# An antibody Fv against a Clostridium DUF4237 protein

The starting design was an antibody Fv spanning one face of a DUF4237 domain-containing protein from Clostridium. All structures and outcomes here were computed, and experiments might tell a different story.

Target: MDLTKGNRPIKPLRVGEVIDRFGRETGNYVSLKYPTVTYEERALPYVKNPNAYHQYEIIKPILGVEYGEIAEAFGQCGGGIQYILPKSLKYYLENGYIREIFN

Starting design: VH: EVQLVESGGGLVQPGGSLRLSCAASGFTISNYVIHWVRKAPGKGLEWVARIQPSFGDTRYADSVKGRFTISADTSKNTAYLQMNSLRAEDTAVYYCSRSELDNPFVLDYWGQGTLVTVSS VL: DIQMTQSPSSLSASVGDRVTITCRASQDIEGEVAWYQEKPGKAPKLLIYSTDILESGVPSRFSGSRSGTDFTLTISSLQPEDFATYYCQQEDLYSYTFGQGTKVEIK

Predicted complex (target, then binder):
């Protein structure tokens, strides 16, 4: 995946879609829950921590979302599809775009 | 101790080029996002560019697209800003800063800045 | 066009005063806001991020809040080291837009 051009494809996240993430609400990289993306396919720079896993349901459409395949990095294989939100998850939670799902 | 040290500023003619360096210590730049932010005389702060060194992911302010290139050398723990086709309005103190990947919108550490003057 | 409009541009205050600085985001661009302090000859320093979260090591007299599209930095009791210029910054992927700054001066 070449993320360096700044011309990544853009699509909305639609109502009813479920996104997930390993990380804090201050971040903006997510995956779609389906199909499942492994931790290693996300190529994250920190240690795998199940307690950092969160999932969210889309309540209002989120526009301007870039997406693409994650390159190999940080000793991880990459290869998952990541979605890059224009703003932090905290913003989207506070403004009713998403809600957290708990299992 | 986290530190960012900018260098390479100076006086340059309009149309000229200059390369700034940002040497990082106390952290590994490949795990972060590195930014350039400038402050022109009598003006406020203006974000210029960012890079995530591991992915090579770059973004630029519209005011510098096509003229400036941000890059990184992870073996030297250093980021660079190549500035071409310089204009008088590029005159500013240029700061290097960083953000966490898990909090990427926010510039938590800054260098001291390096002055770039574009003048005949 | 994304704009962050700060008010006031400058203010004069005494040690011990309560100081309030406002940053208004355009309605087309909403998000969280960060606040920075800049002193002459020094690099900017992060104070508040995500609108209301205090950065580690920053004194608790600093606080941030939001009401609608207005974001506020409050210094509850101004100290001598707080005379500086303050900037808001929109937390956005495409535009790290800063306000124009607010200079807090000794009265």
């Amino acid at each position: 995946m070449d993320l360096t051009k700044g011309n990544r494809p853009i699509k909305p996240l639609r109502v009813g879609e479920v996104i997930d993430r390993f990380g804090r609400e201050t971040g903006n990289y997510v995956s779609l829950k389906y199909p499942t993306v492994t931790y290693e396919e996300r190529a994250l720079p920190y240690v795998k921590n199940p307690n950092a896993y969160h999932q969210y349901e889309i309540i209002k459409p989120i526009l301007g979302v870039e997406y693409g395949e994650i390159a190999e990095a940080f000793g991880q294989c990459g290869g998952g599809i990541q979605y890059i939100l224009p703003k932090s998850l905290k913003y989207y939670l506070e403004n009713g775009y998403i809600r957290e799902i708990f299992n | 101790e986290v530190q960012l040290v900018e260098s390479g500023g100076g006086l340059v003619q309009p149309g000229g080029s200059l390369r700034l360096s940002c040497a990082a210590s106390g952290f590994t730049i490949s795990n972060y996002v590195i930014h350039w932010v400038r402050k022109a005389p009598g003006k406020g702060l203006e974000w210029v560019a960012r890079i995530q060194p591991s992915f090579g992911d770059t973004r630029y302010a519209d005011s510098v697209k096509g003229r400036f290139t941000i890059s990184a050398d992870t073996s030297k723990n250093t980021a660079y800003l190549q500035m071409n086709s310089l204009r008088a309005e590029d005159t500013a103190v240029y700061y290097c800063s960083r953000s966490e990947l898990d909090n990427p919108f926010v510039l938590d550490y800054w260098g001291q800045g390096t002055l770039v003057t574009v003048s005949s | 066009d994304i704009q962050m409009t700060q008010s006031p541009s400058s203010l004069s205050a005494s040690v011990g005063d309560r100081v309030t600085i406002t940053c208004r985001a355009s309605q087309d661009i909403e998000g969280e806001v960060a606040w920075y302090q800049e002193k002459p000859g020094k690099a900017p320093k992060l104070l508040i991020y995500s609108t209301d979260i205090l950065e580690s090591g920053v004194p608790s007299r600093f606080s941030g809040s939001r009401s609608g599209t207005d974001f506020t930095l409050t210094i509850s009791s101004l100290q001598p080291e707080d005379f500086a210029t303050y900037y808001c910054q929109q937390e956005d992927l495409y535009s790290y837009t800063f306000g124009q700054g607010t200079k807090v001066e000794i009265k």

H: and L: mark the heavy and light chains, each numbered sequentially, and unprefixed residues are the target's. CDR-H2 reached R8, E66 and F74, while CDR-H3 ran from R21 and R24 to the loop at P86. The light chain met that loop and the helix carrying K90 and Y91.

## L:S50→Y

In CDR-L2, L:S50 rested against K90 and hydrogen-bonded to it through its own backbone. With tyrosine, the design ranked far worse. No reliable pose emerged, perhaps because the ring needed more room than the site offered.

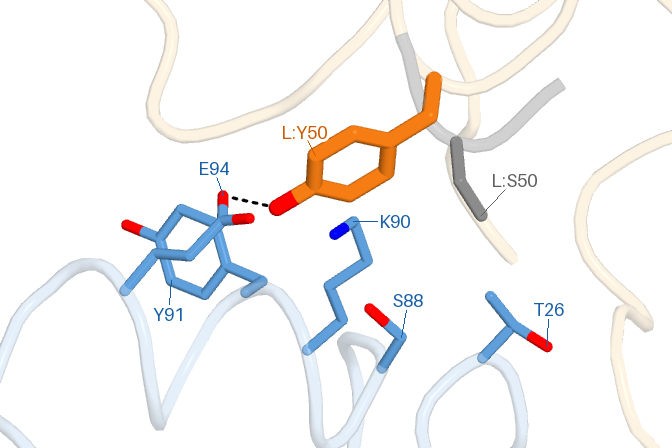
L:S50→Y near K90 and Y91, with the old side chain gray, the new one orange and target residues blue. Dashes in these pictures mark polar contacts in a single prediction; the text goes by what most predictions agree on, which may be fewer bonds.

## H:T58→H, L:I29→D, L:E30→V and L:I53→E

H:T58 grazed T4, L:I29 grazed K87 and L:I53 grazed K90, while L:E30 hydrogen-bonded to K87 and Y91. This variant was a better predicted binder and became the parent sequence.

L:E53 formed a salt bridge with K90 as L:E32 lost its own, and the backbone of L:D29 bonded to K87. L:V30 gave up Y91, and H:H58 found no steady partner. Acids near the lysines plausibly helped, though no mutation was isolated.

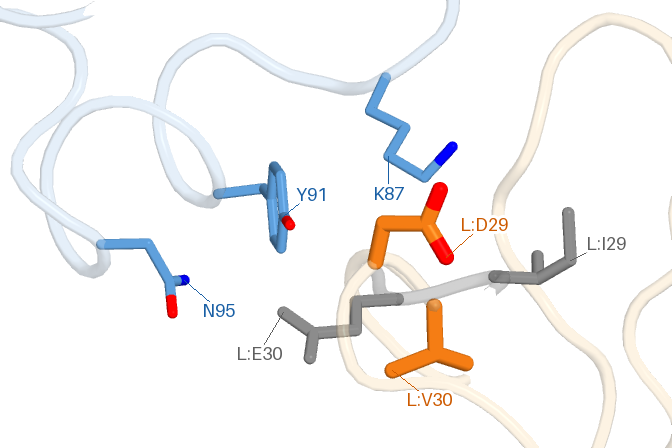
L:E30→V and L:I29→D beside K87 and Y91.

## L:G31→N, L:E91→L and L:L93→W

L:G31 and L:E91 lay lightly against K87, while L:L93 packed on P86 and shared a backbone hydrogen bond with it. The combination was a much poorer predicted binder and had no dependable pose. Crowding at the P86 loop was one possible cause.

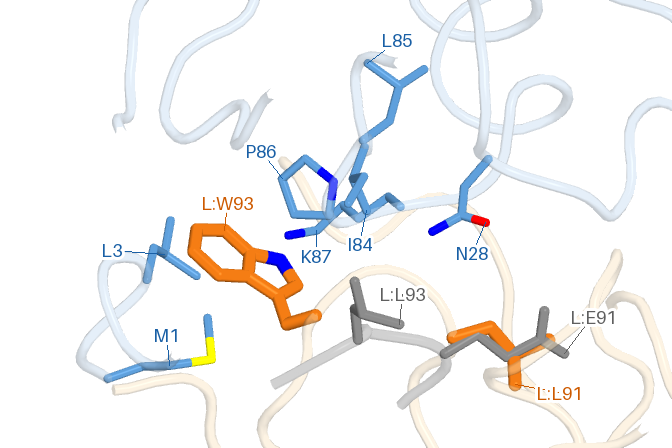
L:L93→W and L:E91→L laid onto the parent's pose, near I84, P86 and K87.

## H:N103→G

This CDR-H3 asparagine leaned on T26. Removing its side chain left the ranking about level, and the parent stayed. The pose shifted, and H:D102 gained backbone partners at N28 and Y29 while losing one at R24, a trade that may have evened out.

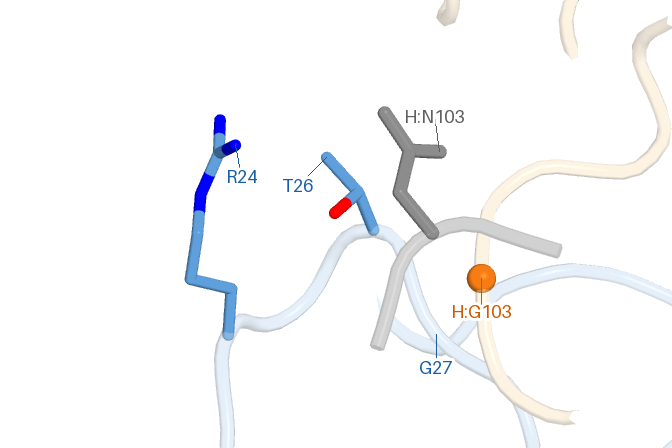
H:N103→G near R24, T26 and G27.

## H:F55→M

The CDR-H2 phenylalanine covered I70, A73 and F74. Methionine made neither a better nor a poorer predicted binder and was not kept. It settled on Y29 and I70, suggesting that a flexible hydrophobic side chain could serve here too.

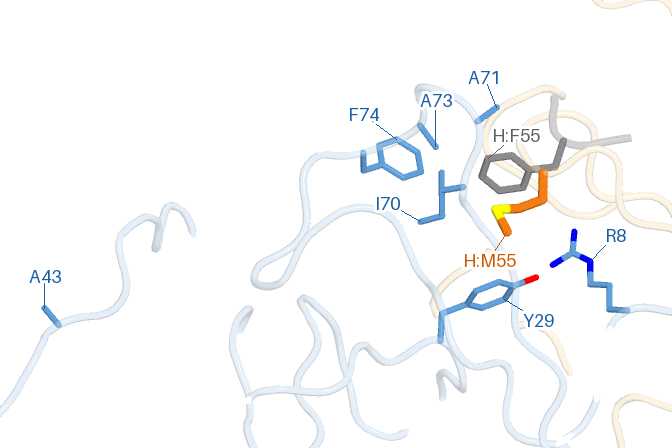
H:F55→M among Y29, I70, A73 and F74.

## H:F105→V, L:Y49→W and L:L93→I

H:F105 packed on N28 and P86 through S88, framework residue L:Y49 on T26, and L:L93 on P86. The variant ranked about the same, so the parent stood.

Valine lost contact, but both light-chain replacements kept their partners. In a shifted pose, H:R50 paired with E66 and H:Q52 bonded to R8, possibly offsetting the missing ring.

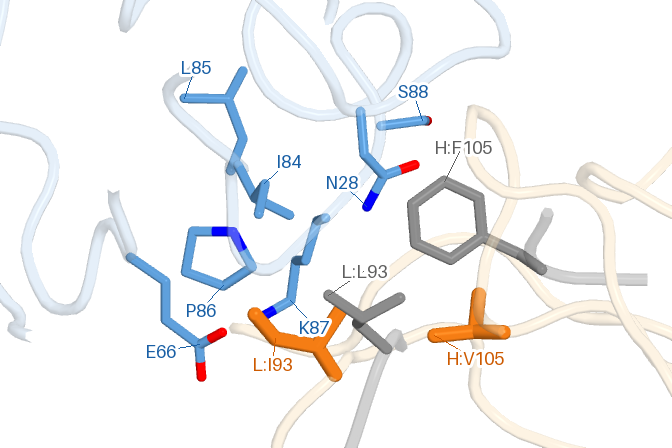
L:L93→I and H:F105→V around N28, E66 and P86.

## L:Y94→V

This CDR-L3 tyrosine hydrogen-bonded to E66 and packed against E66 and P86. Valine was predicted to destabilize the complex. It held no steady contact, presumably because it lacked both the ring's reach and its hydroxyl.

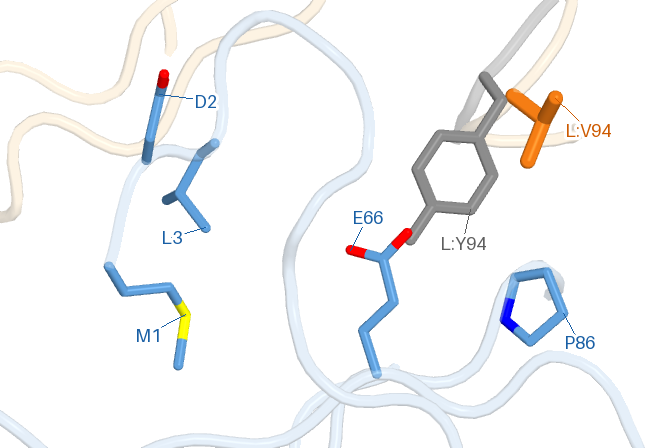
L:Y94→V near E66 and P86.

## H:Q52→E

In CDR-H2, H:Q52 only brushed F74. Glutamate was predicted to stabilize the complex and entered the parent sequence.

It formed a salt bridge with R8, the likely source of the gain, since glutamate offers a charge at nearly the same size. The pose also moved, bringing CDR-H2 against G6 and N7 while H:E100 let go of R24.

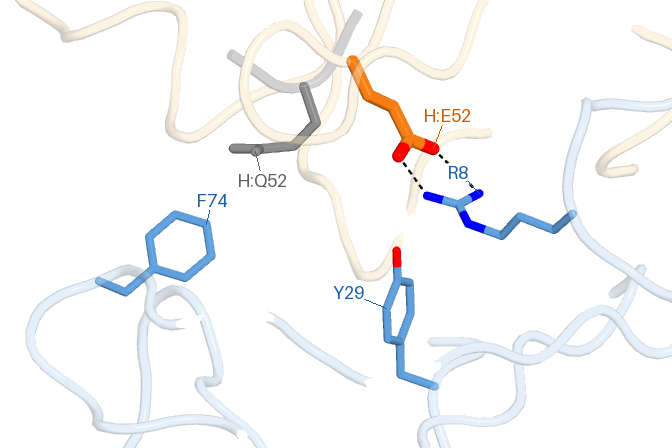
H:Q52→E with R8, Y29 and F74.

## H:H58→M, L:V30→A and L:S50→Y

H:H58 skimmed N7 and L:V30 skimmed K87, while L:S50 touched T26 and bonded to K90. Together, the mutations ranked far worse.

Methionine had no steady contact, and alanine still skimmed K87. Tyrosine packed and hydrogen-bonded along K90, Y91 and E94, but L:E32 lost its packing on that helix. Given the earlier result with tyrosine alone, its bulk was the chief suspect, despite the new contacts.

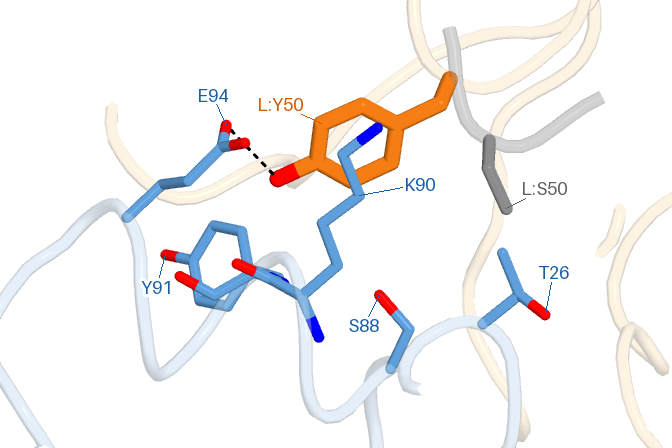
L:S50→Y against K90, Y91 and E94.

## H:S30→N, L:S50→L and L:D92→R

H:S30 grazed F74, L:S50 sat between T26 and K90, and L:D92 made a salt bridge with K87. This set was predicted to destabilize the complex severely, and its pose was uncertain. Arginine probably faced repulsion from K87, though leucine's bulk could also have mattered.

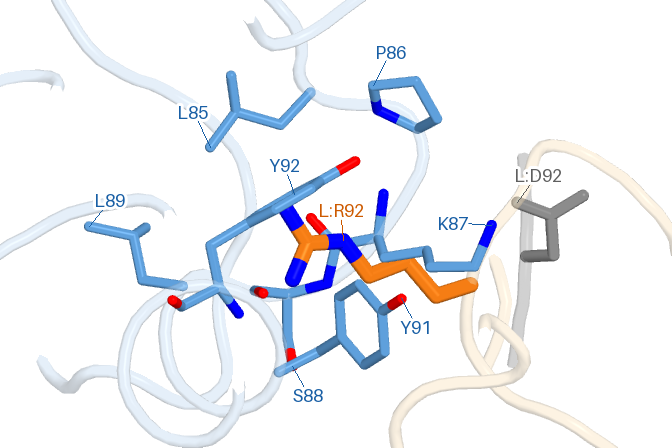
L:D92→R laid onto the parent's pose, near P86, K87 and Y91.

## H:Y32→W, H:E100→N and H:F105→V

Neither H:Y32 nor H:E100 had a steady partner, whereas H:F105 lay across N28 and the P86 loop. The result was a poorer predicted binder.

Tryptophan stayed out of contact, asparagine just reached P45, and valine again lost the loop. No compensating contacts appeared this round, which might explain the difference from the earlier valine variant.

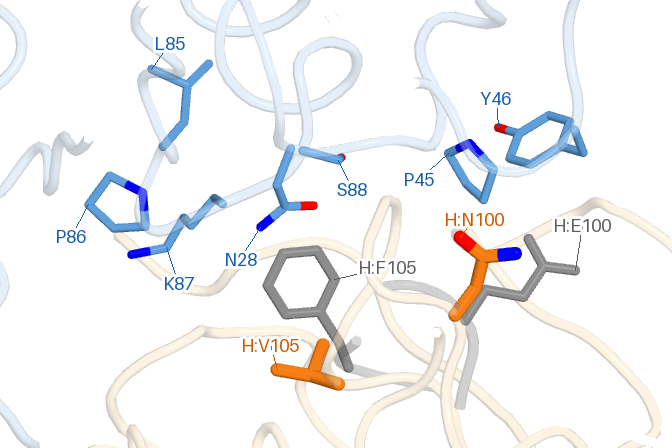
H:F105→V and H:E100→N with N28, P45 and P86.

## H:Y32→W, H:R59→K, L:Y49→P and L:S95→G

H:R59 paired with E66 and packed on G6, and L:Y49 bonded to R24 and packed on T26. H:Y32 and L:S95 had no steady contacts. The design ranked much worse.

Lysine preserved the E66 bridge, but proline lost both partners, and the L:E53 bridge to R24 vanished. Proline may have distorted the approach to CDR-L2, although it was never tested alone.

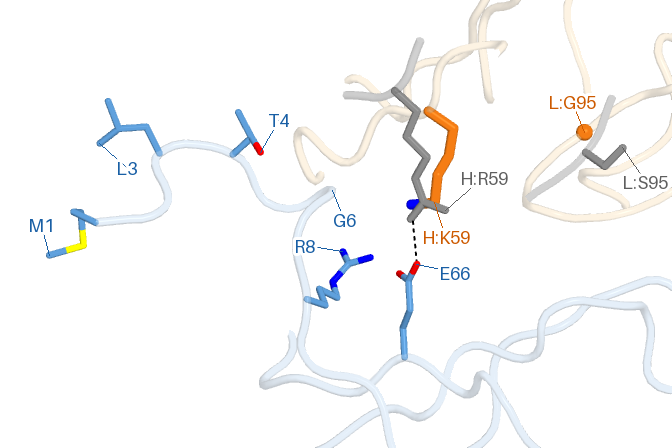
H:R59→K and L:S95→G near G6, R8 and E66.

## H:L101→I, L:Y49→H and L:Y94→M

H:L101 packed on P45 and F74, L:Y49 held R24 and T26, and L:Y94 engaged K5, G64, E66 and P86. Replacing them gave a poorer predicted binder.

Isoleucine traded P45 for Y29, while histidine and methionine kept only glancing contacts. The lost tyrosine hydrogen bonds probably contributed, consistent with the valine result at L:94.

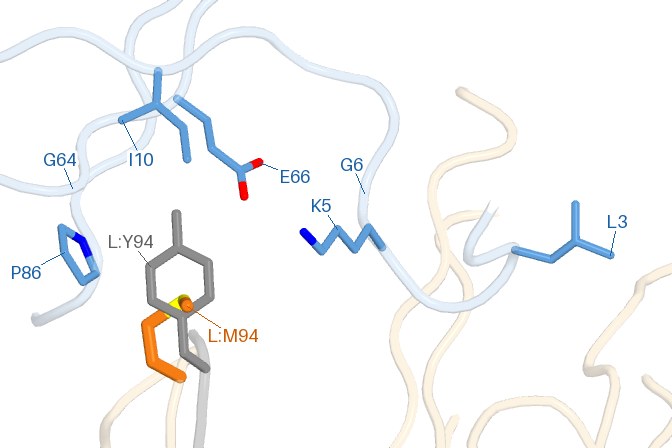
L:Y94→M near G64, E66 and P86.

## H:D57→S, H:S99→G and H:N103→G

H:D57 formed a salt bridge with R8 and bonded to the N7 backbone. H:S99 had no steady partner, and H:N103 brushed T26 and N28. This variant ranked better and became the parent sequence.

In a shifted pose, serine packed on N7, the backbone of H:H58 bonded to N7, and that of H:G103 bonded to N28. H:R59 also moved clear of the like-charged R8. Smaller side chains may have let the loops settle, but H:N103→G alone had been neutral in an earlier parent, so the credit could not be assigned.

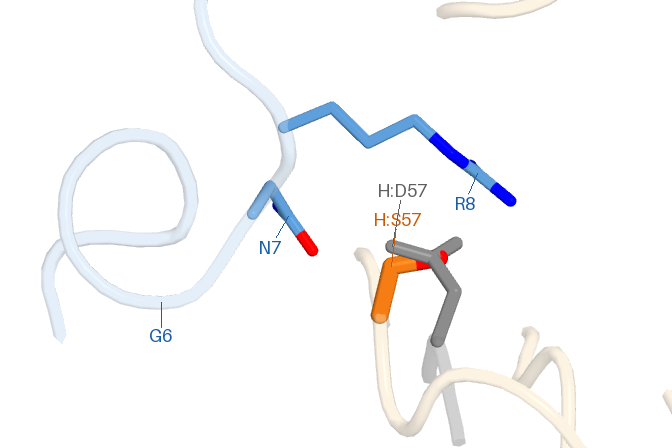
H:D57→S beside G6, N7 and R8.

## L:S50→R

The serine's backbone still bonded to K90. Arginine made a far poorer predicted binder. It packed on T26 as the pose shifted, L:D52 lost its bridge to K90, and L:E32 left K90 and Y91. Bulk again seemed the likely problem, perhaps compounded by positive charge beside a lysine.

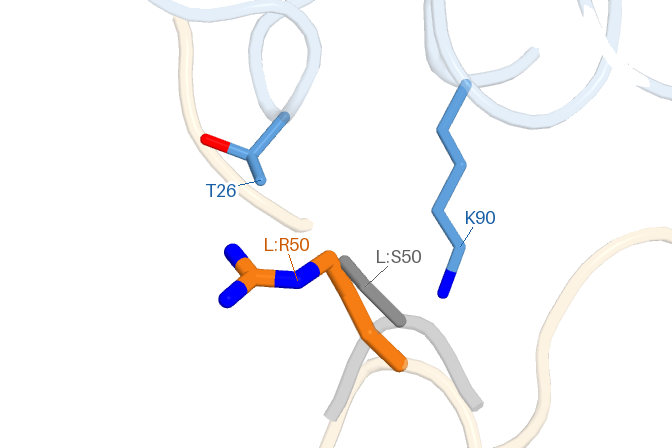
L:S50→R near T26 and K90.

## The final design and the target's preferences

The best design carried H:Q52→E, H:D57→S, H:T58→H, H:S99→G, H:N103→G, L:I29→D, L:E30→V and L:I53→E. It ranked far better than the start, with a confidently predicted interface.

Final design: VH: EVQLVESGGGLVQPGGSLRLSCAASGFTISNYVIHWVRKAPGKGLEWVARIEPSFGSHRYADSVKGRFTISADTSKNTAYLQMNSLRAEDTAVYYCSRGELDGPFVLDYWGQGTLVTVSS VL: DIQMTQSPSSLSASVGDRVTITCRASQDDVGEVAWYQEKPGKAPKLLIYSTDELESGVPSRFSGSRSGTDFTLTISSLQPEDFATYYCQQEDLYSYTFGQGTKVEIK

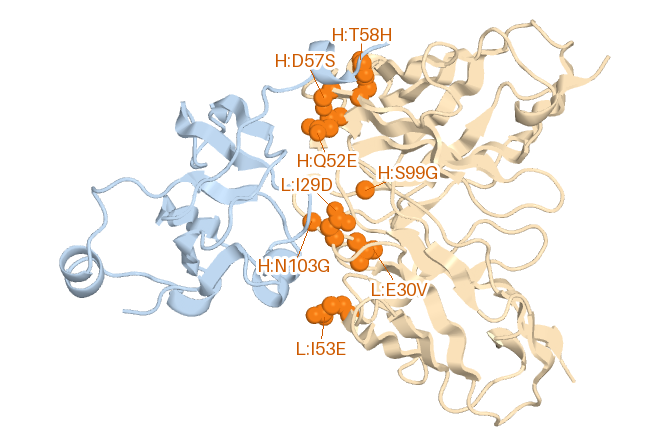
The final complex, with the target pale blue, the binder pale orange and side chains that differ from the start as orange spheres.

The predictions favored acids facing the target's basic residues: H:E52 at R8, H:D102 at R21, L:E53 at R24, L:D92 at K87 and L:D52 at K90. Only the first was tested by a lone mutation. Conversely, H:R59 and L:R66 answered the acidic E66 and E94.

Around P86, the models favored tyrosine at L:94 and an aliphatic residue at L:93, with weaker evidence for phenylalanine at H:105. H:55 accepted methionine, and small residues suited H:57, H:99 and H:103 in combination.

Above all, the predictions favored keeping L:50 small, since every variant with a larger residue there ranked far worse. They also argued against losing the L:94 tyrosine and, less certainly, against proline at L:49, tryptophan at L:93 or a positive charge facing K87.